# Antibody Fv variants against a cyclin-dependent kinase regulatory subunit

The target is a eukaryotic cyclin-dependent kinase regulatory subunit, a small protein that associates with cell-cycle kinases.

Target sequence: MGEDEGSKQIYYSDKYFDEQYEYRHVTLPRELLKQVPKTHLMSEEEWRSLGVQQSLGWVHYMIHEPEPHILLFRRPLSKDEQK

The starting antibody Fv has a heavy chain (HC) and a light chain (LC): VH: EVTLKESGPALVKPTQTLTLTCTFSGFSLSERLVGVGWIRQPPGKALEWLANILGSGAKHYNPSLKNRLTISKDTSKNQVVLTMTNMDPVDTATYYCARGGLLLHDVWGQGTMVTVSS VL: DIQMTQSPSSLSASVGDRVTITCLASEDIYEILAWYQQKPGKAPKLLIYAASTLQSGVPSRFSGSGSGTDYTLTISSLQPEDFATYYCQQLADRPLTFGGGTKVEIK

Predicted complex (target, then binder):
């Protein structure tokens, strides 16, 4: 428990930022990979159905083809958060 | 043009700690979808993955070596540092650093040979 | 840990031959697999990722295929510069394991 072993749990990265967005990537356990679409970006309903739990506003914004089990999310920064 | 170069001692005594530095150019760890990994290869043997660090700061270690490895980054210097404790002659290998798209190793350094002997 | 069993461990071939190298994963890796070429004294070079996607700059005579646990690298017409050792690597789960390598030698 608490080990970074890529095991049975969904892993949530720390957030990272550019001038317009905050970003996060979410790594799925292998058992969920068949449920990840390879040809379209997931809706909120779709990624919540996989068990991904995060606040509102996150968008699955691209497929990282070499490692599709790593889901790439972003959310717009507010004007006060923008640099 | 992305390049990476490993630096560190060529010779280490058993029980000592190895510190390797990967200095790179052509990309920054402040970019999205970027990471740096370390891979080693004993002479005449297969490749073995050691660790990755992502621009986000996320770290991934080979579980068999987890207690011996520490990976860190200095984004302003374009450097990644790997530390490996309690070196043993079986750790003799060429050590490579490589850029990852996240985990995938798409550009490799030339490697640095580390010999562990008394 | 996911073991990657690569076969053959070595092979001898002539220029122009079709060469096939196989990697067998101990568990499904969902096509999250890369192939590398390594020449003596040099760093590995990425050839293929996602099991079948050719890396930019890699000649089209290289191709990858497979699914589930069974993966194949094919060189359709072997060239003199292709004599090297080839490795597969799975990236589906940690540790990110490599196969044992296949040395392709001149006949």
């Amino acid at each position: 428990m608490g080990e970074d072993e890529g095991s049975k749990q969904i892993y949530y990265s720390d957030k990272y930022f550019d001038e317009q967005y905050e970003y996060r990537h979410v790594t799925l356990p292998r058992e969920l990979l068949k449920q990840v679409p390879k040809t379209h970006l997931m809706s909120e309903e779709e990624w919540r159905s996989l068990g991904v739990q995060q606040s509102l506003g996150w968008v699955h914004y691209m497929i990282h083809e070499p490692e599709p089990h790593i889901l790439l999310f972003r959310r717009p920064l507010s004007k006060d958060e923008q640099k | 043009e992305v390049t990476l170069k490993e630096s560190g001692p060529a010779l280490v005594k058993p029980t000592q700690t190895l510190t390797l530095t990967c200095t790179f150019s052509g990309f920054s760890l402040s970019e999205r979808l970027v990471g740096v990994g370390w891979i080693r290869q004993p002479p005449g043997k297969a490749l073995e993955w050691l660790a990755n660090i992502l621009g986000s700061g996320a770290k991934h270690y080979n579980p068999s070596l987890k207690n011996r490895l520490t990976i860190s980054k200095d984004t302003s210097k374009n450097q990644v540092v790997l530390t490996m404790t309690n070196m043993d002659p079986v750790d003799t290998a060429t050590y490579y650093c490589a850029r990852g798209g996240l985990l995938l190793h798409d550009v490799w350094g030339q490697g640095t040979m580390v010999t562990v002997s008394s | 840990d996911i073991q990657m069993t690569q076969s053959p461990s070595s092979l001898s071939a002539s220029v122009g031959d079709r060469v096939t190298i196989t990697c067998l994963a101990s568990e499904d890796i969902y096509e999250i697999l890369a192939w590398y070429q390594q020449k003596p004294g040099k760093a590995p070079k990425l050839l293929i990722y996602a099991a079948s996607t050719l890396q930019s700059g890699v000649p089209s005579r290289f191709s990858g295929s497979g699914s589930g646990t069974d993966y194949t690298l094919t060189i359709s017409s072997l060239q003199p510069e292709d004599f090297a050792t080839y490795y597969c690597q799975q990236l589906a789960d940690r540790p990110l394991t490599f196969g044992g390598g296949t040395k392709v030698e001149i006949k």

The site spans a helical stretch carrying Arg30, Leu33 and Lys34, a strand surface with His25, Ile70 and Leu72, and loops contributing Tyr11, Tyr16, Lys38, Tyr61 and His64 through His69. Antibody residues always carry HC or LC, and the rest belong to the target. Numbering runs sequentially along each chain and follows no antibody scheme.

All structures and shifts in binding described here are computational predictions, with no measurement behind them. Each mutant is made from, and compared with, the best design so far, called the parent.

## The light-chain loops and CDR-H3

LC Y30D ranks higher than the starting design and becomes the parent. The start cannot be placed reliably on the target, so there are no tyrosine contacts to compare. LC Asp30, in CDR-L1, rests against Leu33 and Lys34 and makes both a salt bridge and a backbone hydrogen bond with Lys38. A compact acid probably suits this lysine-rich patch better than a bulky, neutral ring.

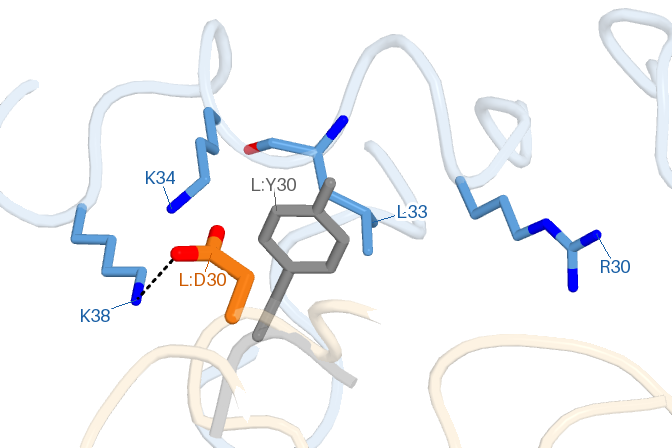
LC Y30D is shown with the old side chain in gray, the new one in orange, and target Arg30, Leu33, Lys34 and Lys38 in blue. The close-ups each come from a single predicted structure, whose polar contacts are dashed; some don't hold up in repeat predictions, and the text doesn't count them.

HC L103S + LC D93E is predicted to bind worse, and the parent stays. In the parent, HC Leu103 of CDR-H3 touches Ile70 and makes a backbone hydrogen bond with Glu67, while LC Asp93 of CDR-L3 forms a salt bridge with Arg30. The mutant has no dependable pose. Glutamate keeps the charge but adds length, and serine gives up hydrophobic surface, so either replacement could be responsible.

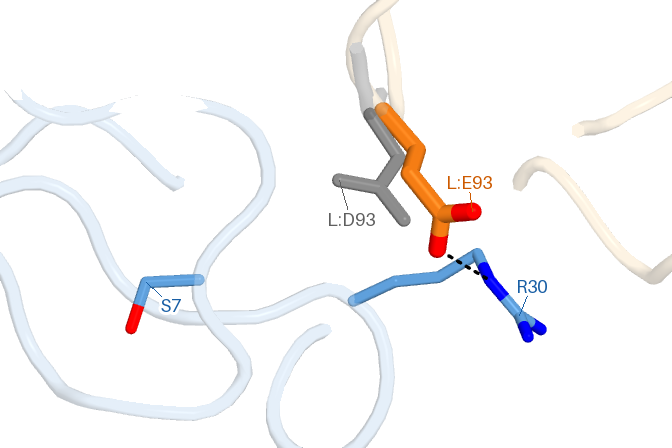
LC D93E is shown with target Ser7 and Arg30.

LC D28G ranks far lower. LC Asp28, in CDR-L1, lies against Lys34 and pairs with its charge, and with glycine there the complex is no longer modelled with confidence. Losing the salt bridge is a likely cause, and glycine may also loosen the loop that presents LC Asp30.

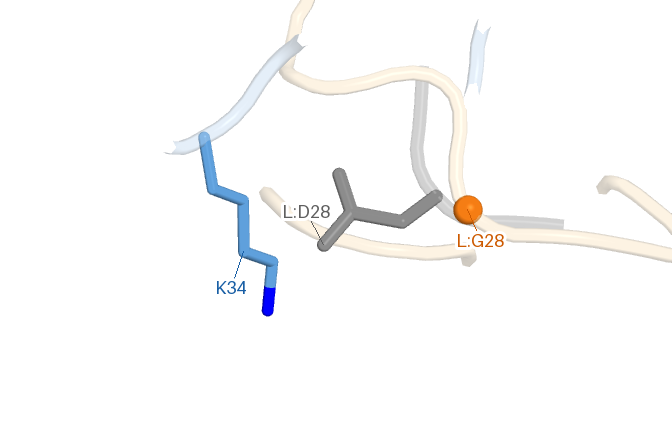
LC D28G appears beside target Lys34.

With HC L102Y, the Fv is predicted to bind much worse. HC Leu102, in CDR-H3, sits against His64 and Ile70 and makes backbone hydrogen bonds with His64 and Glu67. The tyrosine mutant finds no convincing pose, which suggests that a long, rigid ring does not fit the space leucine occupies.

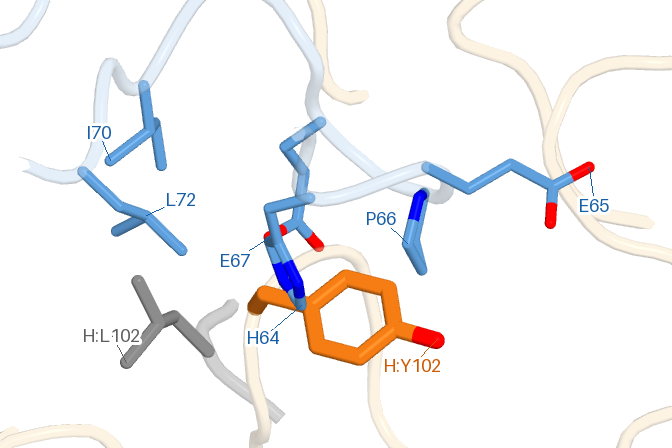
HC L102Y is laid onto the parent's pose, with target His64 through Glu67, Ile70 and Leu72.

Next door, HC G101E ranks higher and is carried forward. Glycine and glutamate make the same backbone hydrogen bond with His64, so the differences lie elsewhere. LC Leu91 gains packing against Glu67 and a backbone hydrogen bond with His69, while HC Leu33 leaves Met62 and HC Leu102 loses its backbone bonds to His64 and Glu67. This exchange does not clearly explain the gain, although replacing glycine may steady CDR-H3.

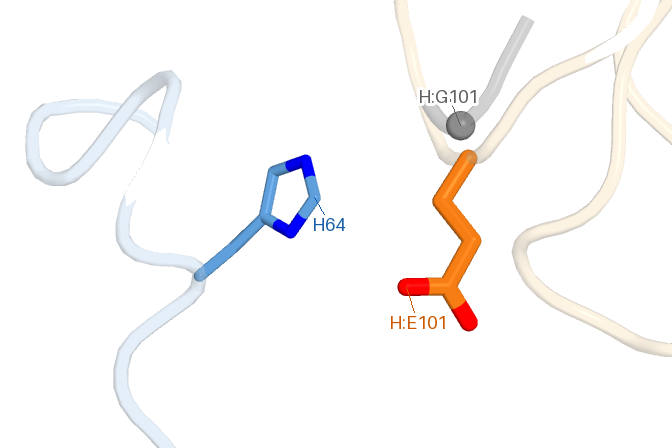
HC G101E is drawn with target His64.

## CDR-H2, CDR-H3 and the contacts around Arg30

HC H60N leaves the ranking essentially unchanged and is not kept. HC His60, in CDR-H2, touches Asp4 near the target's N-terminus, whereas asparagine finds no lasting partner. That contact appears to contribute little.

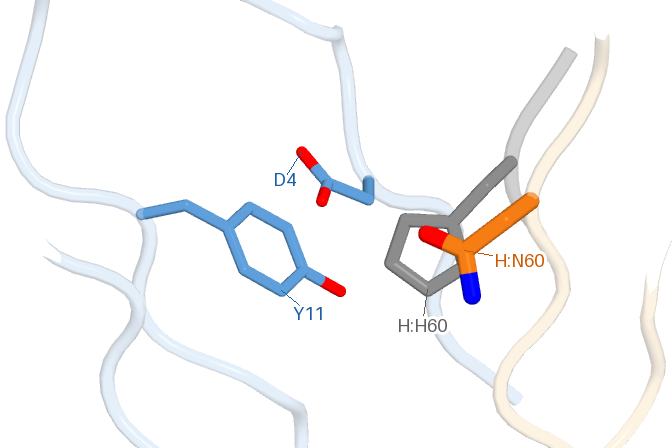
HC H60N is shown with target Asp4 and Tyr11.

HC L103S + LC E27D is predicted to bind better, and both replacements pass into the parent. HC Ser103 keeps the leucine's backbone hydrogen bond with Glu67 and adds one from its hydroxyl, a good donor for a carboxylate. In CDR-L1, LC Asp27 preserves the glutamate's salt bridge with Arg30 on a shorter side chain. Framework residue LC Ile2 now meets Arg30 too, while LC Arg94 loses its packing and salt bridge with Asp4. The serine's bond is appealing, but the same replacement ranks lower alongside LC D93E in an earlier parent, and neither half of this pair is tested alone.

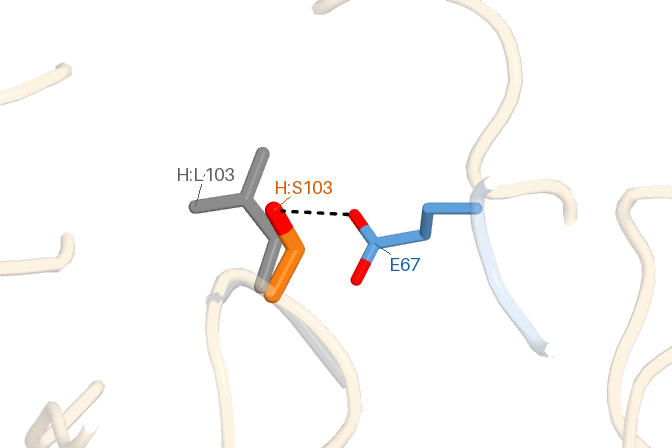
HC L103S appears next to target Glu67.

HC L102R ranks far below the parent. The leucine now nestles against His25, His64 and Ile70, and the arginine mutant cannot be placed with confidence. Taken with the tyrosine mutant, this suggests a spot suited to a moderately sized aliphatic side chain, with little tolerance for larger, more polar ones.

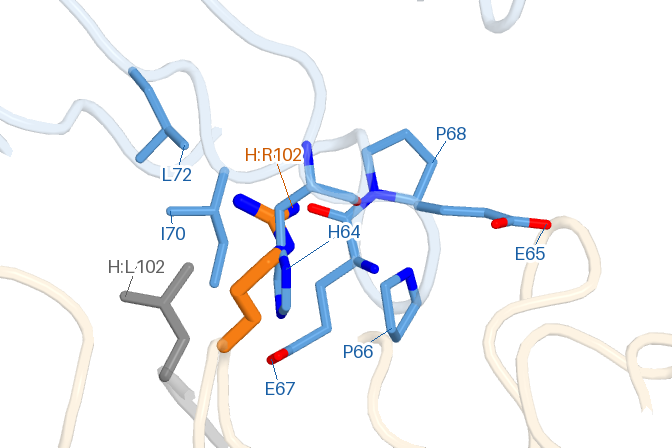
HC L102R is superimposed on the parent's pose, with target His64 through Pro68, Ile70 and Leu72.

LC D93R is predicted to bind far worse. The aspartate's packing and salt bridge with Arg30 give way to a positive charge close to that same arginine. A hydrogen bond to the Gly6 backbone appears, but LC Ile2 loses its packing against Arg30, as does LC Asp28 against Lys34. Giving up the ion pair probably explains much of the drop, with repulsion adding to it.

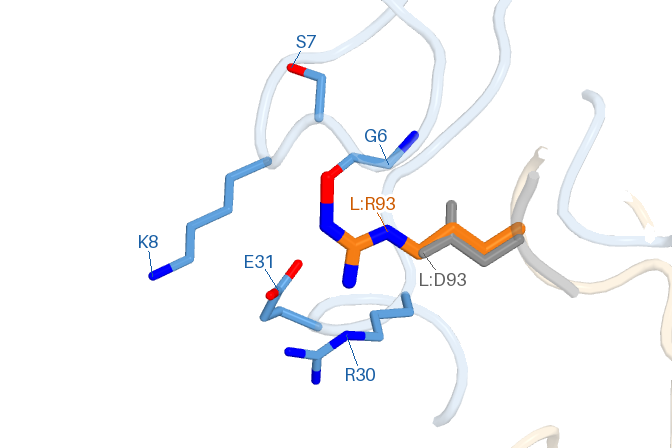
LC D93R is drawn among target Gly6, Ser7, Lys8, Arg30 and Glu31.

## CDR-H1 and the light-chain surface

HC L33N ranks lower. HC Leu33, in CDR-H1, contacts Leu72 on the strand surface, while asparagine instead forms a hydrogen bond with Tyr16. The polar bond apparently fails to repay the lost hydrophobic contact, perhaps because an amide must shed water to make it.

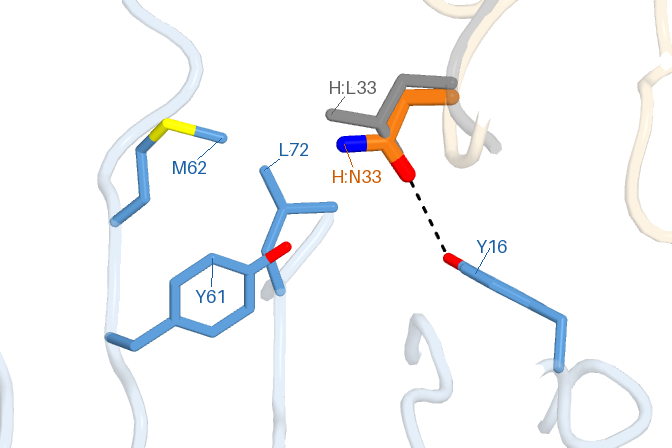
HC L33N is shown with target Tyr16, Tyr61, Met62 and Leu72.

The LC A92Q mutant ranks much lower. Both residues make a backbone hydrogen bond from CDR-L3 to His69. Glutamine adds contacts with Arg30 and Leu33, and LC Asp93 picks up Ser7. However, packing is lost between LC Ile2 and Arg30, LC Asp28 and Lys34, and LC Ile32 and Leu33. The larger side chain seems to reach the helix by displacing its neighbours.

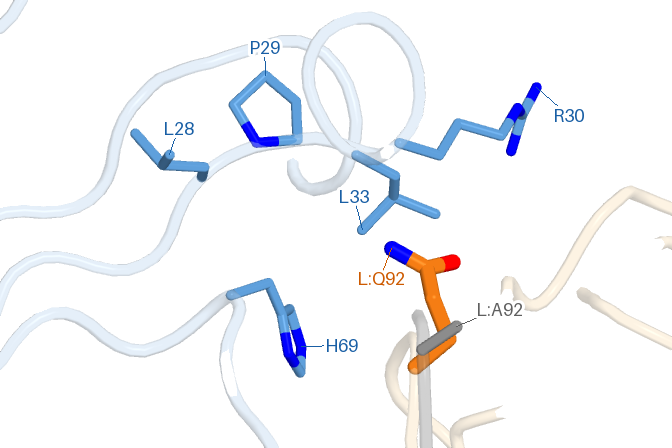
LC A92Q appears with target Leu28, Pro29, Arg30, Leu33 and His69.

LC I32L + LC D93T is predicted to bind far worse. LC Ile32, in CDR-L1, spans Leu33, Glu67, Pro68 and His69, and leucine keeps all but Glu67. LC Thr93 only grazes Ser7 and Arg30, without the aspartate's salt bridge. That loss fits the LC D93R result, but the effects of the two replacements cannot be separated.

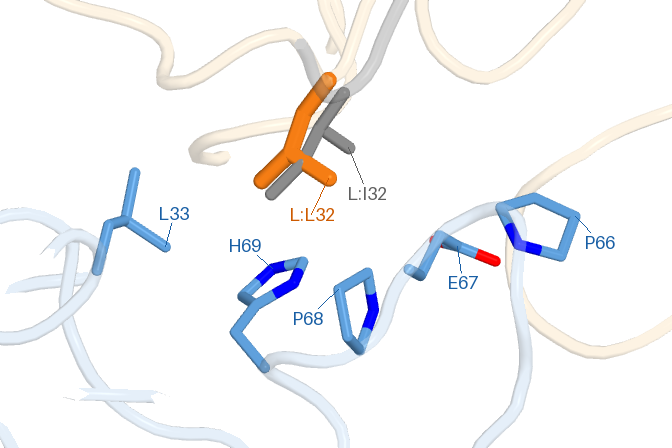
LC I32L is drawn with target Leu33 and Pro66 through His69.

In CDR-L2, LC T53Y ranks lower. LC Thr53 forms a hydrogen bond with Glu65, whereas tyrosine holds no consistent contact with the target. Both carry a hydroxyl, but tyrosine presumably places it too far from the backbone to meet the same carboxylate.

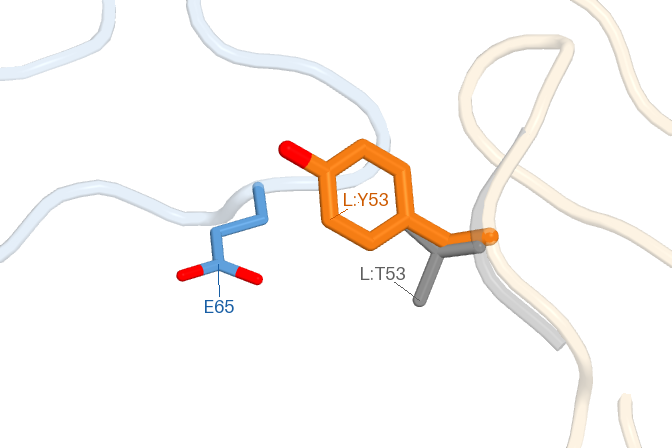
LC T53Y is shown beside target Glu65.

HC R32P is predicted to bind better and becomes the parent. HC Arg32, in CDR-H1, lies against Tyr16 and Tyr23. Proline retains only Tyr16, but the adjacent HC Leu33 gains contact with His25. Proline's restricted backbone may hold the loop in a shape that seats this leucine better on the strands.

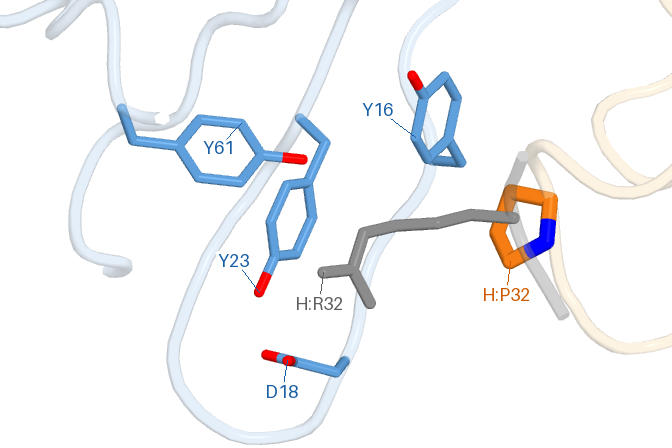
HC R32P appears with target Tyr16, Asp18, Tyr23 and Tyr61.

## The patch around Lys34 and Lys38

LC D30W ranks lower than this parent. LC Asp30 now forms salt bridges with both Lys34 and Lys38, along with its backbone hydrogen bond to Lys38. Tryptophan keeps the packing against Leu33 and Lys34 and extends it to Lys38, but makes none of those polar bonds. LC Leu91 gains a backbone hydrogen bond with His69, which seems too little to compensate.

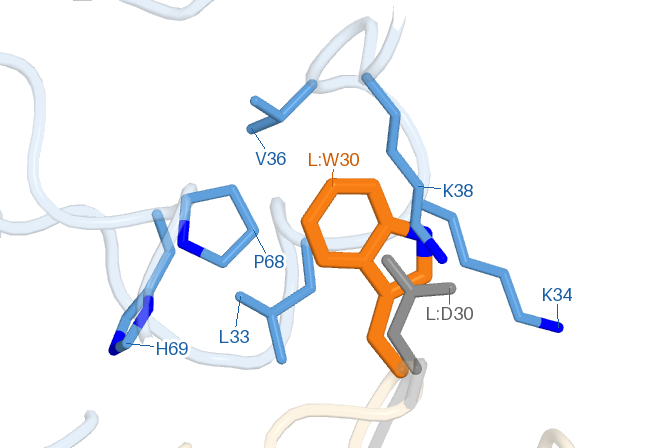
LC D30W is drawn with target Leu33, Lys34, Val36, Lys38, Pro68 and His69.

LC D30F + LC A92L is predicted to bind worse, so the parent stands. LC Phe30 still touches Leu33 and Lys34 but lacks the aspartate's salt bridges and backbone bond. LC Leu92 keeps the alanine's backbone bond with His69 and adds packing against Arg30, Leu33 and His69. Meanwhile, LC Asp28 loses its salt bridge with Lys34, LC Ile32 leaves Leu33, and LC Asp93 no longer packs against Arg30. Lost charge and crowding both echo earlier mutants, though their shares here are unknown.

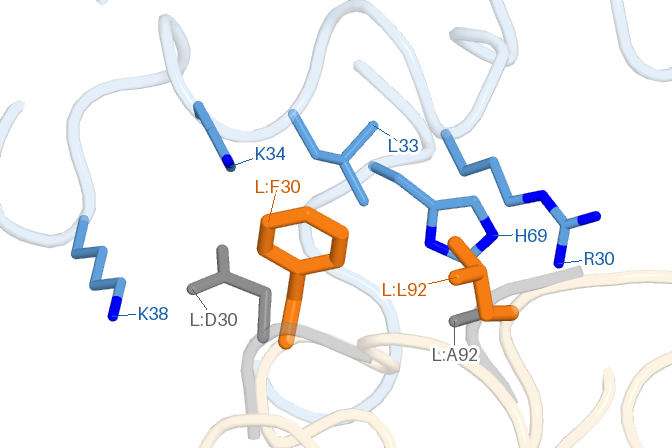
LC D30F + LC A92L is shown with target Arg30, Leu33, Lys34, Lys38 and His69.

## The whole interface

The best design overall carries HC R32P + G101E + L103S and LC E27D + Y30D, and it ranks far higher than the start.

Its sequence: VH: EVTLKESGPALVKPTQTLTLTCTFSGFSLSEPLVGVGWIRQPPGKALEWLANILGSGAKHYNPSLKNRLTISKDTSKNQVVLTMTNMDPVDTATYYCARGELSLHDVWGQGTMVTVSS VL: DIQMTQSPSSLSASVGDRVTITCLASDDIDEILAWYQQKPGKAPKLLIYAASTLQSGVPSRFSGSGSGTDYTLTISSLQPEDFATYYCQQLADRPLTFGGGTKVEIK

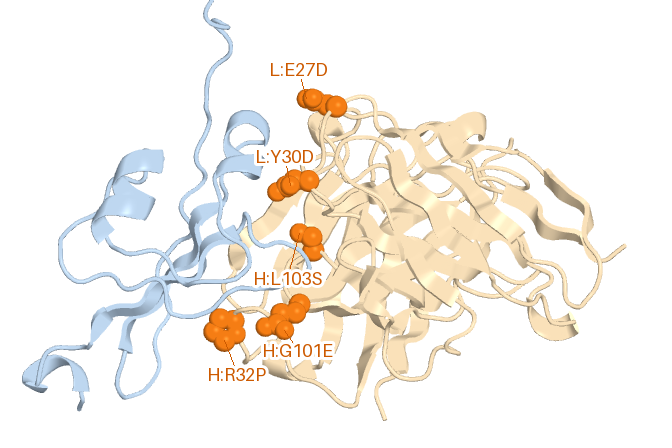
The final complex is shown with the target in pale blue, the Fv in pale orange, and side chains that differ from the start as orange spheres.

The predictions favor an acidic light-chain surface facing the target's basic patch. LC Asp27 and LC Asp93 pair with Arg30, LC Asp28 with Lys34, LC Glu31 with Lys38, and LC Asp30 with both lysines. Beside them, LC Ile32 bridges the helix and the His64 to His69 loop, and a small residue at LC 92 appears to leave its neighbours room.

On the strands, the predictions favor aliphatic side chains of moderate size at HC Leu33 and HC Leu102, with proline preferred to arginine at HC 32. The His64 to His69 loop takes backbone hydrogen bonds from HC Glu101, HC Ser103 and LC Ala92. Its glutamates meet the short hydroxyl side chains of HC Ser103 and LC Thr53, while HC Leu104 and LC Tyr49 cover Pro66.

The predictions argue against aromatic rings at LC 30 or LC 53, removing the acid at LC 28 or LC 93, larger side chains at LC 92 or HC 102, and a polar amide at HC 33. Added bulk is disfavored where its new contacts come at the cost of salt bridges or packing along the helix.